# Side-chain replacements in a nanobody against a bacterial HEPN domain

The site on this bacterial HEPN domain-containing protein is a largely helical surface on which leucine, valine and tyrosine lie among glutamate, lysine and arginine. A binder must cover the nonpolar groups without burying the neighboring charges unpaired. All structures and outcomes described here are computational predictions, and none has been tested experimentally.

Target sequence: MMPHEEWLIKAEHDLQAAVMLKSNSNLLDTSVYHTQQCAEKALKAFLVYHKREIEKTHHLKPLLDACSAIDHEFFILKKDVIFLSPFAAEFRYPGECLIPDESDVMSAITSAEKILYFIKRKFL

Starting nanobody (VHH) sequence: EVQLQASGGGLVQAGGSLRLSCAASRSSLRLSLMGWYRQAPGKQRELVASIYYTGYAEYPDSVKGRFAISRDNAENTVYLQMNSLKPEDTAVYYCNTIGFGLGEFWGQGTQVTVSS

Predicted structure:
Amino acid sequence: MMPHEEWLIKAEHDLQAAVMLKSNSNLLDTSVYHTQQCAEKALKAFLVYHKREIEKTHHLKPLLDACSAIDHEFFILKKDVIFLSPFAAEFRYPGECLIPDESDVMSAITSAEKILYFIKRKFL
Amino acid sequence: EVQLQASGGGLVQAGGSLRLSCAASRSSLRLSLMGWYRQAPGKQRELVASIYYTGYAEYPDSVKGRFAISRDNAENTVYLQMNSLKPEDTAVYYCNTIGFGLGEFWGQGTQVTVSS
Repeated sequence: MMPHEEWLIKAEHDLQAAVMLKSNSNLLDTSVYHTQQCAEKALKAFLVYHKREIEKTHHLKPLLDACSAIDHEFFILKKDVIFLSPFAAEFRYPGECLIPDESDVMSAITSAEKILYFIKRKFL
Repeated sequence: EVQLQASGGGLVQAGGSLRLSCAASRSSLRLSLMGWYRQAPGKQRELVASIYYTGYAEYPDSVKGRFAISRDNAENTVYLQMNSLKPEDTAVYYCNTIGFGLGEFWGQGTQVTVSS
């Protein structure tokens, strides 16, 4: 299996997790975390395919910038990347509370899907 | 592994309606991106609708407001409701999917002919 395909499989697993978790109102924050992870891994898959070194980062914006340097069409993902960026769990600080509602979760899943399938199309 | 069966095409008068359906073999639709494309003679294939797992749909301006895509995830089926049809909508319509863990798959297409 090619290295970029391994990253895509992991991204797809994160999307599956987000969808499963959205049905439990106590786990909506965990659900959106997995939407961010899906996007992160999909962007990393593209960079690996083009033989770029990937930084050990959870920040989506640098990953999107690196992808855009290869293929300008990645600009269309900017709004989705901005929307998903705060959902990385390790960027939460004490006293800060972002509790997504069901609408936020559905929007996050849609944004992760848009990023994932945009990138998968590049390999077809 | 994924087979797409498109149906519902035919001949219709301008201003009429048609509903296309596309059934996929098993698991391909659960988290897949589904879409409808069309190709008129001498033209490039163009997207006419896409729909994500969440039901979020996208359309080009040429069909927005006239076409509606929907999906039934339990039946692995996607539909395209085409209203206010124009002669310019005459084309072969293809359903497609980008499957979860899968490549891109295309149906064989169904002819839609809109007469004036």

Numbering is sequential along each chain and does not follow an antibody scheme. Initially, the binder's CDR1 lies against target Gln16, Val19 and Tyr117, CDR2 covers the stretch from Met106 to Tyr117, and CDR3 reaches from Glu12 to Leu124. Each design is made from and compared with the reference, the best sequence up to that point.

## Design 1: Leu31→Ile/Ile98→Lys

In CDR1, Leu31 rests on target Gln16 and Val19 and hydrogen-bonds through its backbone to Tyr117. In CDR3, Ile98 contacts target Tyr117, Arg121 and Leu124. Carrying both replacements, the binder is predicted to bind far worse than the reference.

No reliable binding geometry emerges. A lysine beside the target's Arg121 could be repelled, and a β-branched isoleucine could distort CDR1, but the two effects cannot be separated.

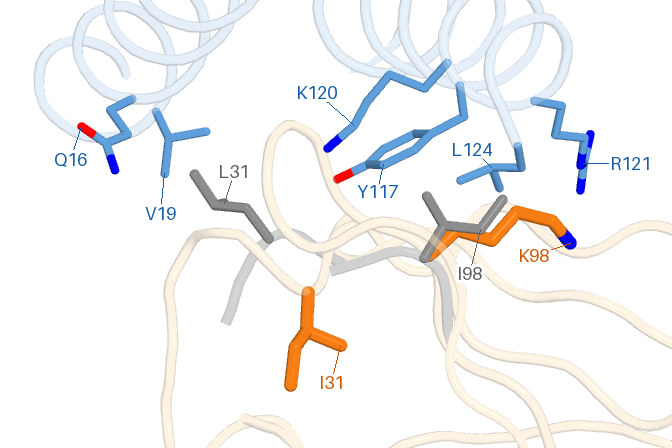
Leu31→Ile/Ile98→Lys laid onto the earlier pose near target Gln16, Val19, Tyr117 and Arg121, with old side chains gray, new ones orange and target residues blue. Throughout, dashed lines are the polar contacts of just the one model drawn; the text goes by what most predictions agree on, which may be fewer bonds.

## Design 2: Gly99→Asp

Gly99 of CDR3 makes a backbone hydrogen bond to target Lys120. With Gly99→Asp, the binder is expected to grip the target far less well.

Again the binder cannot be placed with confidence, so contacts offer no explanation. Aspartate might seem a natural partner for lysine, but this part of the loop may not accommodate its bulk or charge.

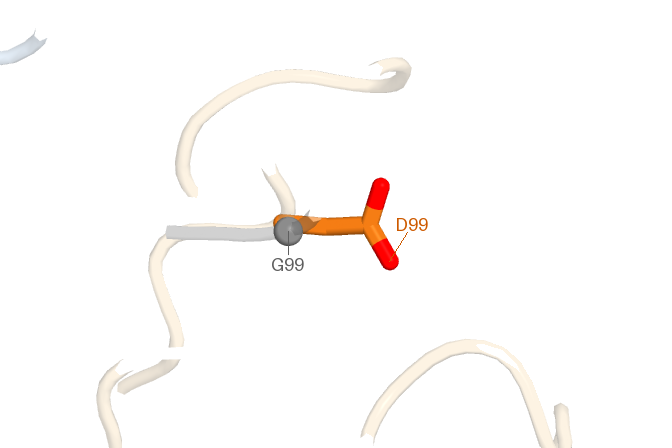
Gly99→Asp, with no target residue close enough to be drawn.

## Design 3: Tyr53→Phe

Tyr53 of CDR2 lies against target Val19 and Lys22, with a backbone hydrogen bond to Glu113. Within the binder, Tyr53→Phe sharply decreases predicted affinity.

Phe53 keeps the Val19 and Glu113 interactions but leaves Lys22, and binder Phe100 loses target Leu15. The hydroxyl may suit the polar surroundings of Lys22, although these modest changes do not fully explain so large a loss.

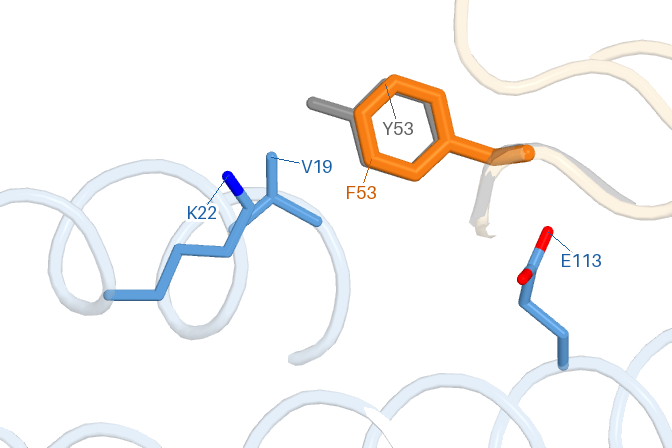
Tyr53→Phe beside target Val19, Lys22 and Glu113.

## Design 4: Arg30→Ile

Arg30 of CDR1 has no persistent contact with the target. The computed outcome of Arg30→Ile is a more stable complex, and this design becomes the reference.

Ile30 only grazes target Gln16. Binder Leu31 gains target Leu15, while binder Tyr53 loses Lys22. With so little direct contact, the benefit may come from removing a flexible, charged side chain and letting CDR1 settle.

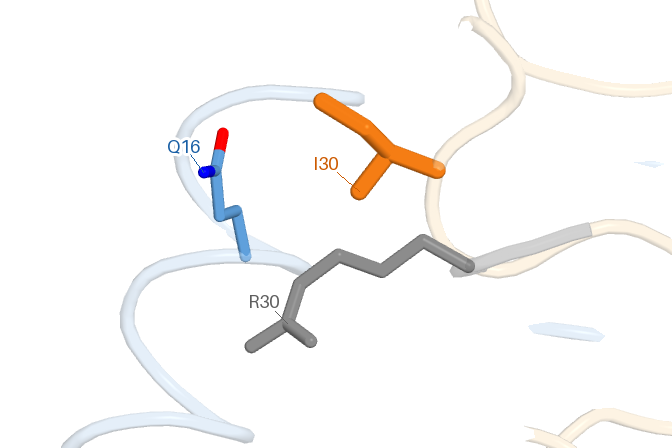
Arg30→Ile near target Gln16.

## Design 5: Ile98→Phe

Binder Ile98 sits against target Tyr117, Arg121 and Leu124. The Ile98→Phe variant's engagement with the target is predicted to fade.

Phe98 retains these partners and adds Lys120, and binder Tyr53 regains target Lys22, but binder Glu104 loses Leu124. The ring may crowd its neighbors in this version of the interface; touching more of the target does not ensure a better fit.

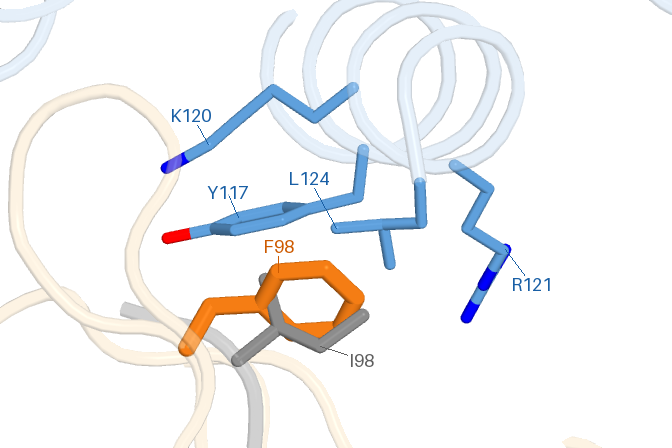
Ile98→Phe among target Tyr117, Lys120, Arg121 and Leu124.

## Design 6: Tyr52→Phe

Tyr52 of CDR2 lies over target Glu113 and Lys114. In the Tyr52→Phe variant, the modelled association is about as strong as in the reference, which is retained.

Phe52 keeps both contacts and also reaches Tyr117. Binder Tyr53 and Thr54 gain hydrogen bonds to target Lys22 and Glu113, respectively, while binder Leu31 loses Leu15. The ring appears to matter more here than the hydroxyl.

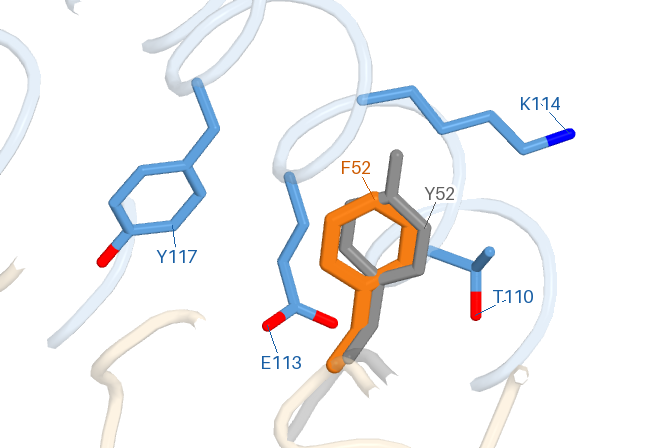
Tyr52→Phe with target Thr110, Glu113, Lys114 and Tyr117.

## Design 7: Leu33→Thr

Leu33 of CDR1 presses against target Tyr117. Carrying Leu33→Thr, the binder is predicted to bind worse than the reference.

Thr33 still touches Tyr117 and forms backbone and side-chain hydrogen bonds to Glu113. However, binder Leu31 and Thr54 lose backbone bonds to target Tyr117 and Glu113, respectively, and binder Phe100 shifts from target Leu15 to Ile9 and His13. The new polar bonds apparently fail to compensate for leucine's nonpolar fit.

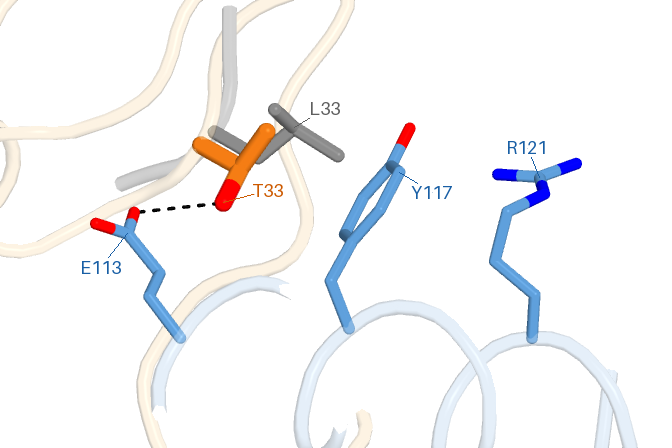
Leu33→Thr near target Glu113, Tyr117 and Arg121.

## Design 8: Leu33→Tyr

The same binder leucine, in contact with target Tyr117, now gives way to an aromatic residue. With Leu33→Tyr, the binder is expected to hold the target less well.

Tyr33 gains no new partner, and binder Phe100 again moves from target Leu15 to Ile9 and His13. Since both a smaller and a larger hydroxyl-bearing residue fare worse, the position probably prefers a medium-sized nonpolar side chain.

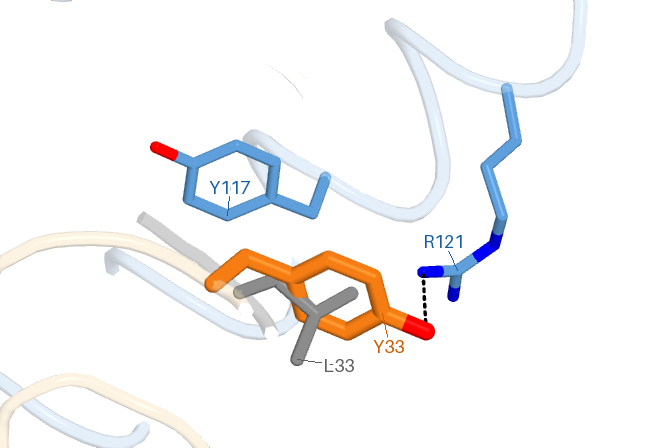
Leu33→Tyr near target Tyr117 and Arg121.

## Design 9: Ser32→Phe

Ser32 of CDR1 makes only marginal contact with target Tyr117. Within the binder, Ser32→Phe increases predicted affinity, and the design becomes the reference, with Ile30 carried forward.

Phe32 spans target Leu15, Gln16, Val19, Glu113 and Tyr117, taking over Leu15, Gln16 and Val19 from binder Leu31. Binder Leu29 and Ile30 now rest on target Gln16, and Ile30 adds a backbone hydrogen bond to it. The ring likely fills a largely nonpolar space between helices and reseats the loop around it.

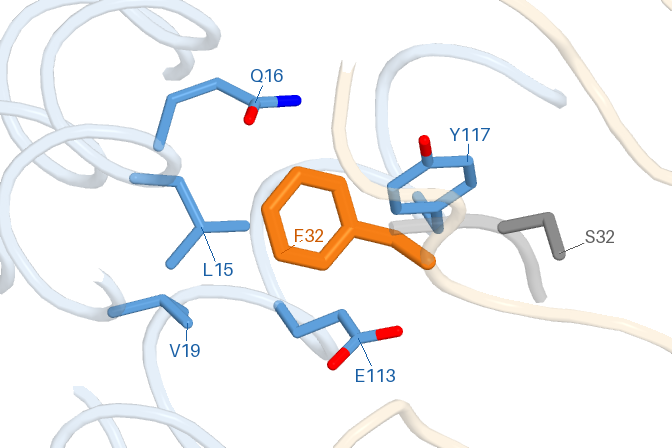
Ser32→Phe among target Leu15, Gln16, Val19, Glu113 and Tyr117.

## Design 10: Tyr52→Phe

With Phe32 in place, binder Tyr52 still contacts target Glu113 and Lys114. The computed outcome of Tyr52→Phe is a complex of essentially unchanged stability, so the reference stands.

Phe52 keeps both partners. Elsewhere, binder Phe100 gains a backbone hydrogen bond to target Glu12 and binder Gly99 loses its bond to Lys120, among other shifts. The hydroxyl again appears dispensable.

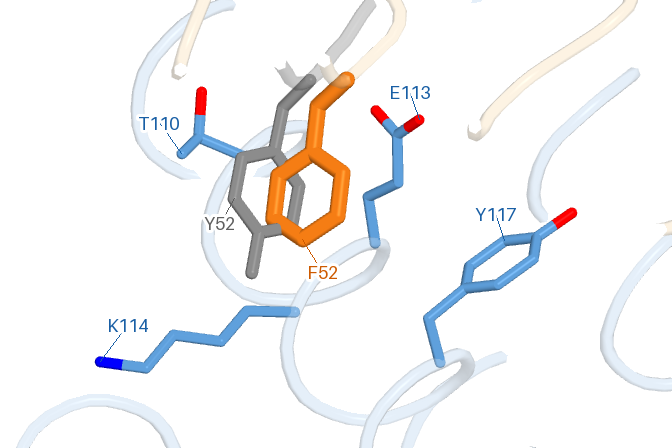
Tyr52→Phe in the Phe32 background, with target Thr110, Glu113, Lys114 and Tyr117.

## Design 11: Ile30→Leu/Phe32→Leu

Binder Ile30 touches target Gln16 and Val19, with a backbone bond to Gln16, while Phe32 bridges from Leu15 across to Tyr117. This variant's engagement with the target is predicted to fall steeply.

Leu30 has no lasting contact, Leu32 reaches only target Leu15, and binder Leu29 leaves Gln16. Both new residues are hydrophobic, so size and shape probably account for the loss, though neither replacement can be blamed individually.

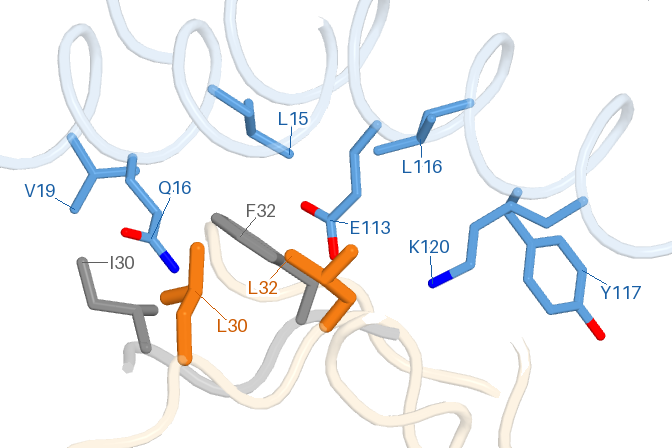
Ile30→Leu/Phe32→Leu facing target Leu15, Gln16, Val19, Glu113 and Tyr117.

## Design 12: Tyr52→Phe/Ile98→Phe

Binder Tyr52 covers target Glu113 and Lys114. Binder Ile98 contacts target Tyr117, Arg121 and Leu124, and now also forms a backbone bond to Tyr117. In the double variant, predicted binding is about as strong as in the reference, which is kept.

Phe52 adds target Thr110, whereas Phe98 loses Arg121 and the backbone bond. Binder Leu102 also leaves target Leu8 and Lys120. Gains around CDR2 may offset losses around CDR3.

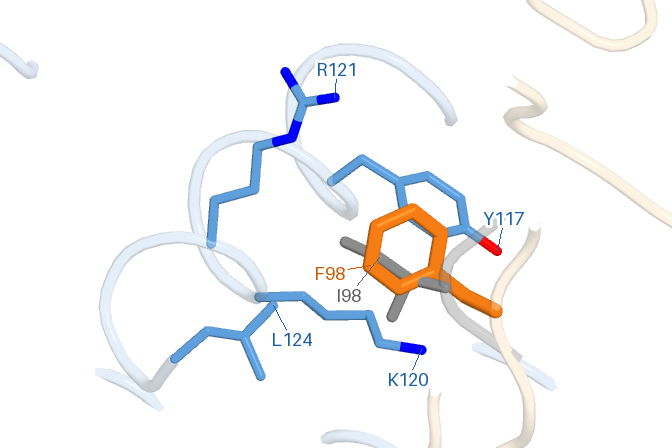
Ile98→Phe in the double variant, with target Tyr117, Lys120, Arg121 and Leu124.

## Design 13: Phe32→Tyr/Thr54→Tyr

Binder Phe32 lies among target Leu15, Gln16, Val19, Glu113 and Tyr117. Thr54 of CDR2 touches target Met106 and Ile109 and hydrogen-bonds to Thr110. Carrying both tyrosines, the binder is expected to bind much like the reference, and neither is adopted.

Tyr32 loses Val19, and binder Leu29 and Ile30 lose Gln16. Tyr54 exchanges the Thr110 bond for contact with Lys22 while keeping Met106 and Ile109. The replacements may be individually neutral or may cancel.

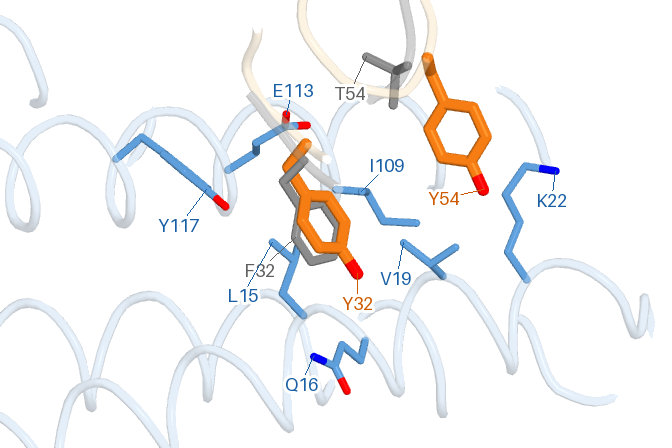
Phe32→Tyr/Thr54→Tyr with target Leu15, Gln16, Val19, Lys22, Ile109, Glu113 and Tyr117.

## Design 14: Ile98→Phe

Binder Ile98, which contacts target Tyr117, Arg121 and Leu124, is replaced alone in the Phe32 background. With Ile98→Phe, the modelled grip on the target is about the same, and isoleucine stays.

Phe98 adds Lys120 but loses the backbone bond to Tyr117, while binder Leu102 moves from target Leu8 and Lys120 to Glu5. The cost seen in design 5 thus seems to depend on the surrounding loops, but the ring brings no advantage in either setting.

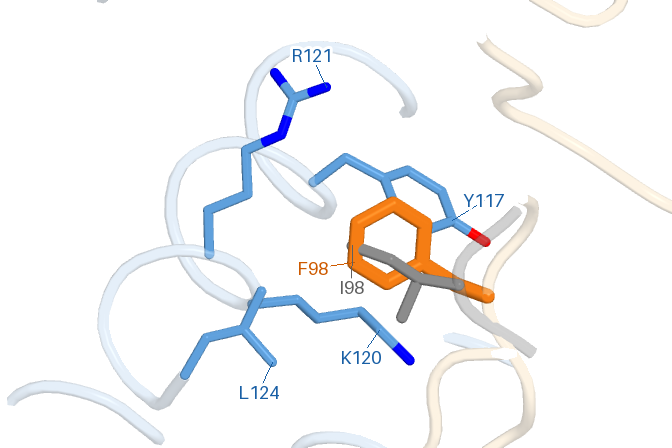
Ile98→Phe in the Phe32 background, among target Tyr117, Lys120, Arg121 and Leu124.

## Design 15: Glu104→Asp

Glu104 of CDR3 touches target Leu124. Within the binder, Glu104→Asp does not appreciably alter predicted affinity, and the reference is unchanged.

Asp104 preserves the contact and the charge, which suggests that side-chain length matters little at this edge of the site.

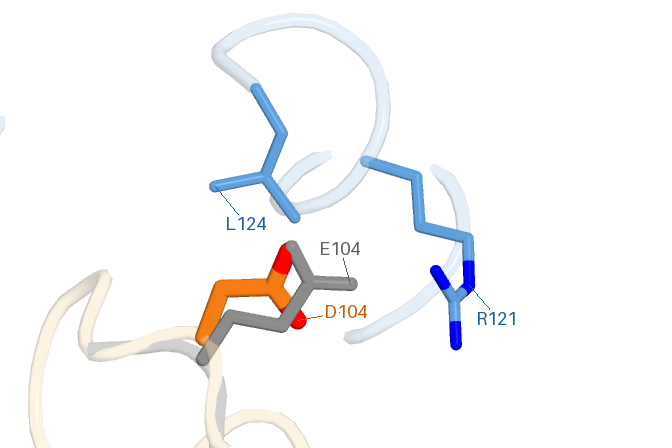
Glu104→Asp near target Arg121 and Leu124.

## Design 16: Thr54→Tyr/Gly99→Ala

Binder Thr54 contacts target Met106 and Ile109 and hydrogen-bonds to Thr110, while the backbone of binder Gly99 bonds to target Lys120. The computed outcome of the pair is a more stable complex, and both replacements are carried forward.

Tyr54 lies across Lys22, Met106 and Ile109, giving up the Thr110 bond. Ala99 only brushes Glu12 and Lys120. Binder Phe100 trades packing on target Ile9 and Glu12 for a backbone bond to Glu12, and binder Ile98 loses its packing on Tyr117. The tyrosine may cover more nonpolar surface, and alanine may stiffen CDR3 without aspartate's bulk or charge, but neither is tested alone.

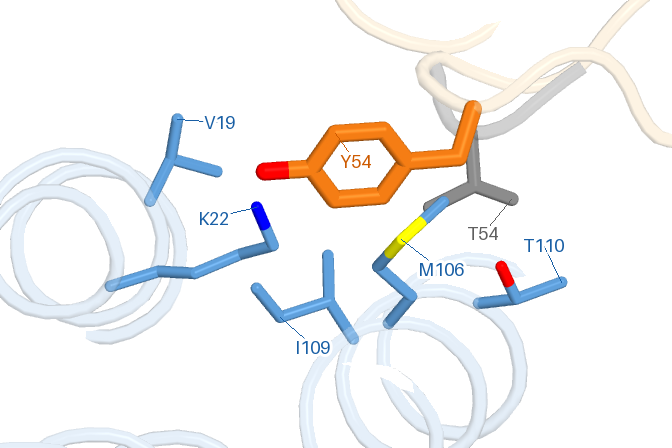
Thr54→Tyr in the double variant, with target Val19, Lys22, Met106, Ile109 and Thr110.

## The resulting binder

Design 16 is the best overall, combining Arg30→Ile/Ser32→Phe/Thr54→Tyr/Gly99→Ala. It is predicted to bind far better than the starting nanobody, with a confidently modelled interface.

Final sequence: EVQLQASGGGLVQAGGSLRLSCAASRSSLILFLMGWYRQAPGKQRELVASIYYYGYAEYPDSVKGRFAISRDNAENTVYLQMNSLKPEDTAVYYCNTIAFGLGEFWGQGTQVTVSS

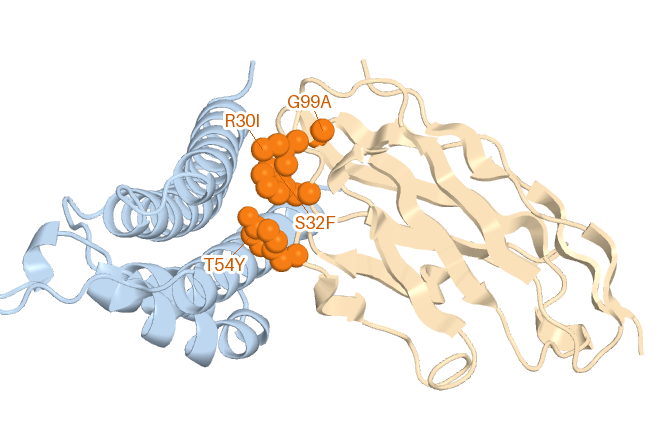
The whole final complex, with the target pale blue, the binder pale orange and side chains that differ from the start shown as orange spheres.

## What this target asks of a binder

In CDR1, the predictions favor an aromatic ring at position 32, bridging target Leu15, Gln16 and Val19 to Glu113 and Tyr117. It is flanked by isoleucine at 30, against target Gln16, and leucine at 33, against Tyr117.

In CDR2, they favor keeping Tyr53 with its hydroxyl, whereas position 52 accepts either tyrosine or phenylalanine over target Glu113 and Lys114. Tyr54, covering target Lys22, Met106 and Ile109, is favored in combination with Ala99.

In CDR3, they favor a nonpolar residue at 98, where isoleucine suffices, and a small, uncharged one at 99. The backbone of binder Phe100 and Gly101 bonds to target Glu12, binder Leu102 covers target Leu8, Phe123 and Leu124, and either acidic residue serves at 104.

The predictions argue against aspartate at 99, phenylalanine at 53, threonine or tyrosine at 33, and the pairs Leu31→Ile/Ile98→Lys and Ile30→Leu/Phe32→Leu. Overall, they favor closely fitted nonpolar side chains, with the binder's backbone supplying the hydrogen bonds.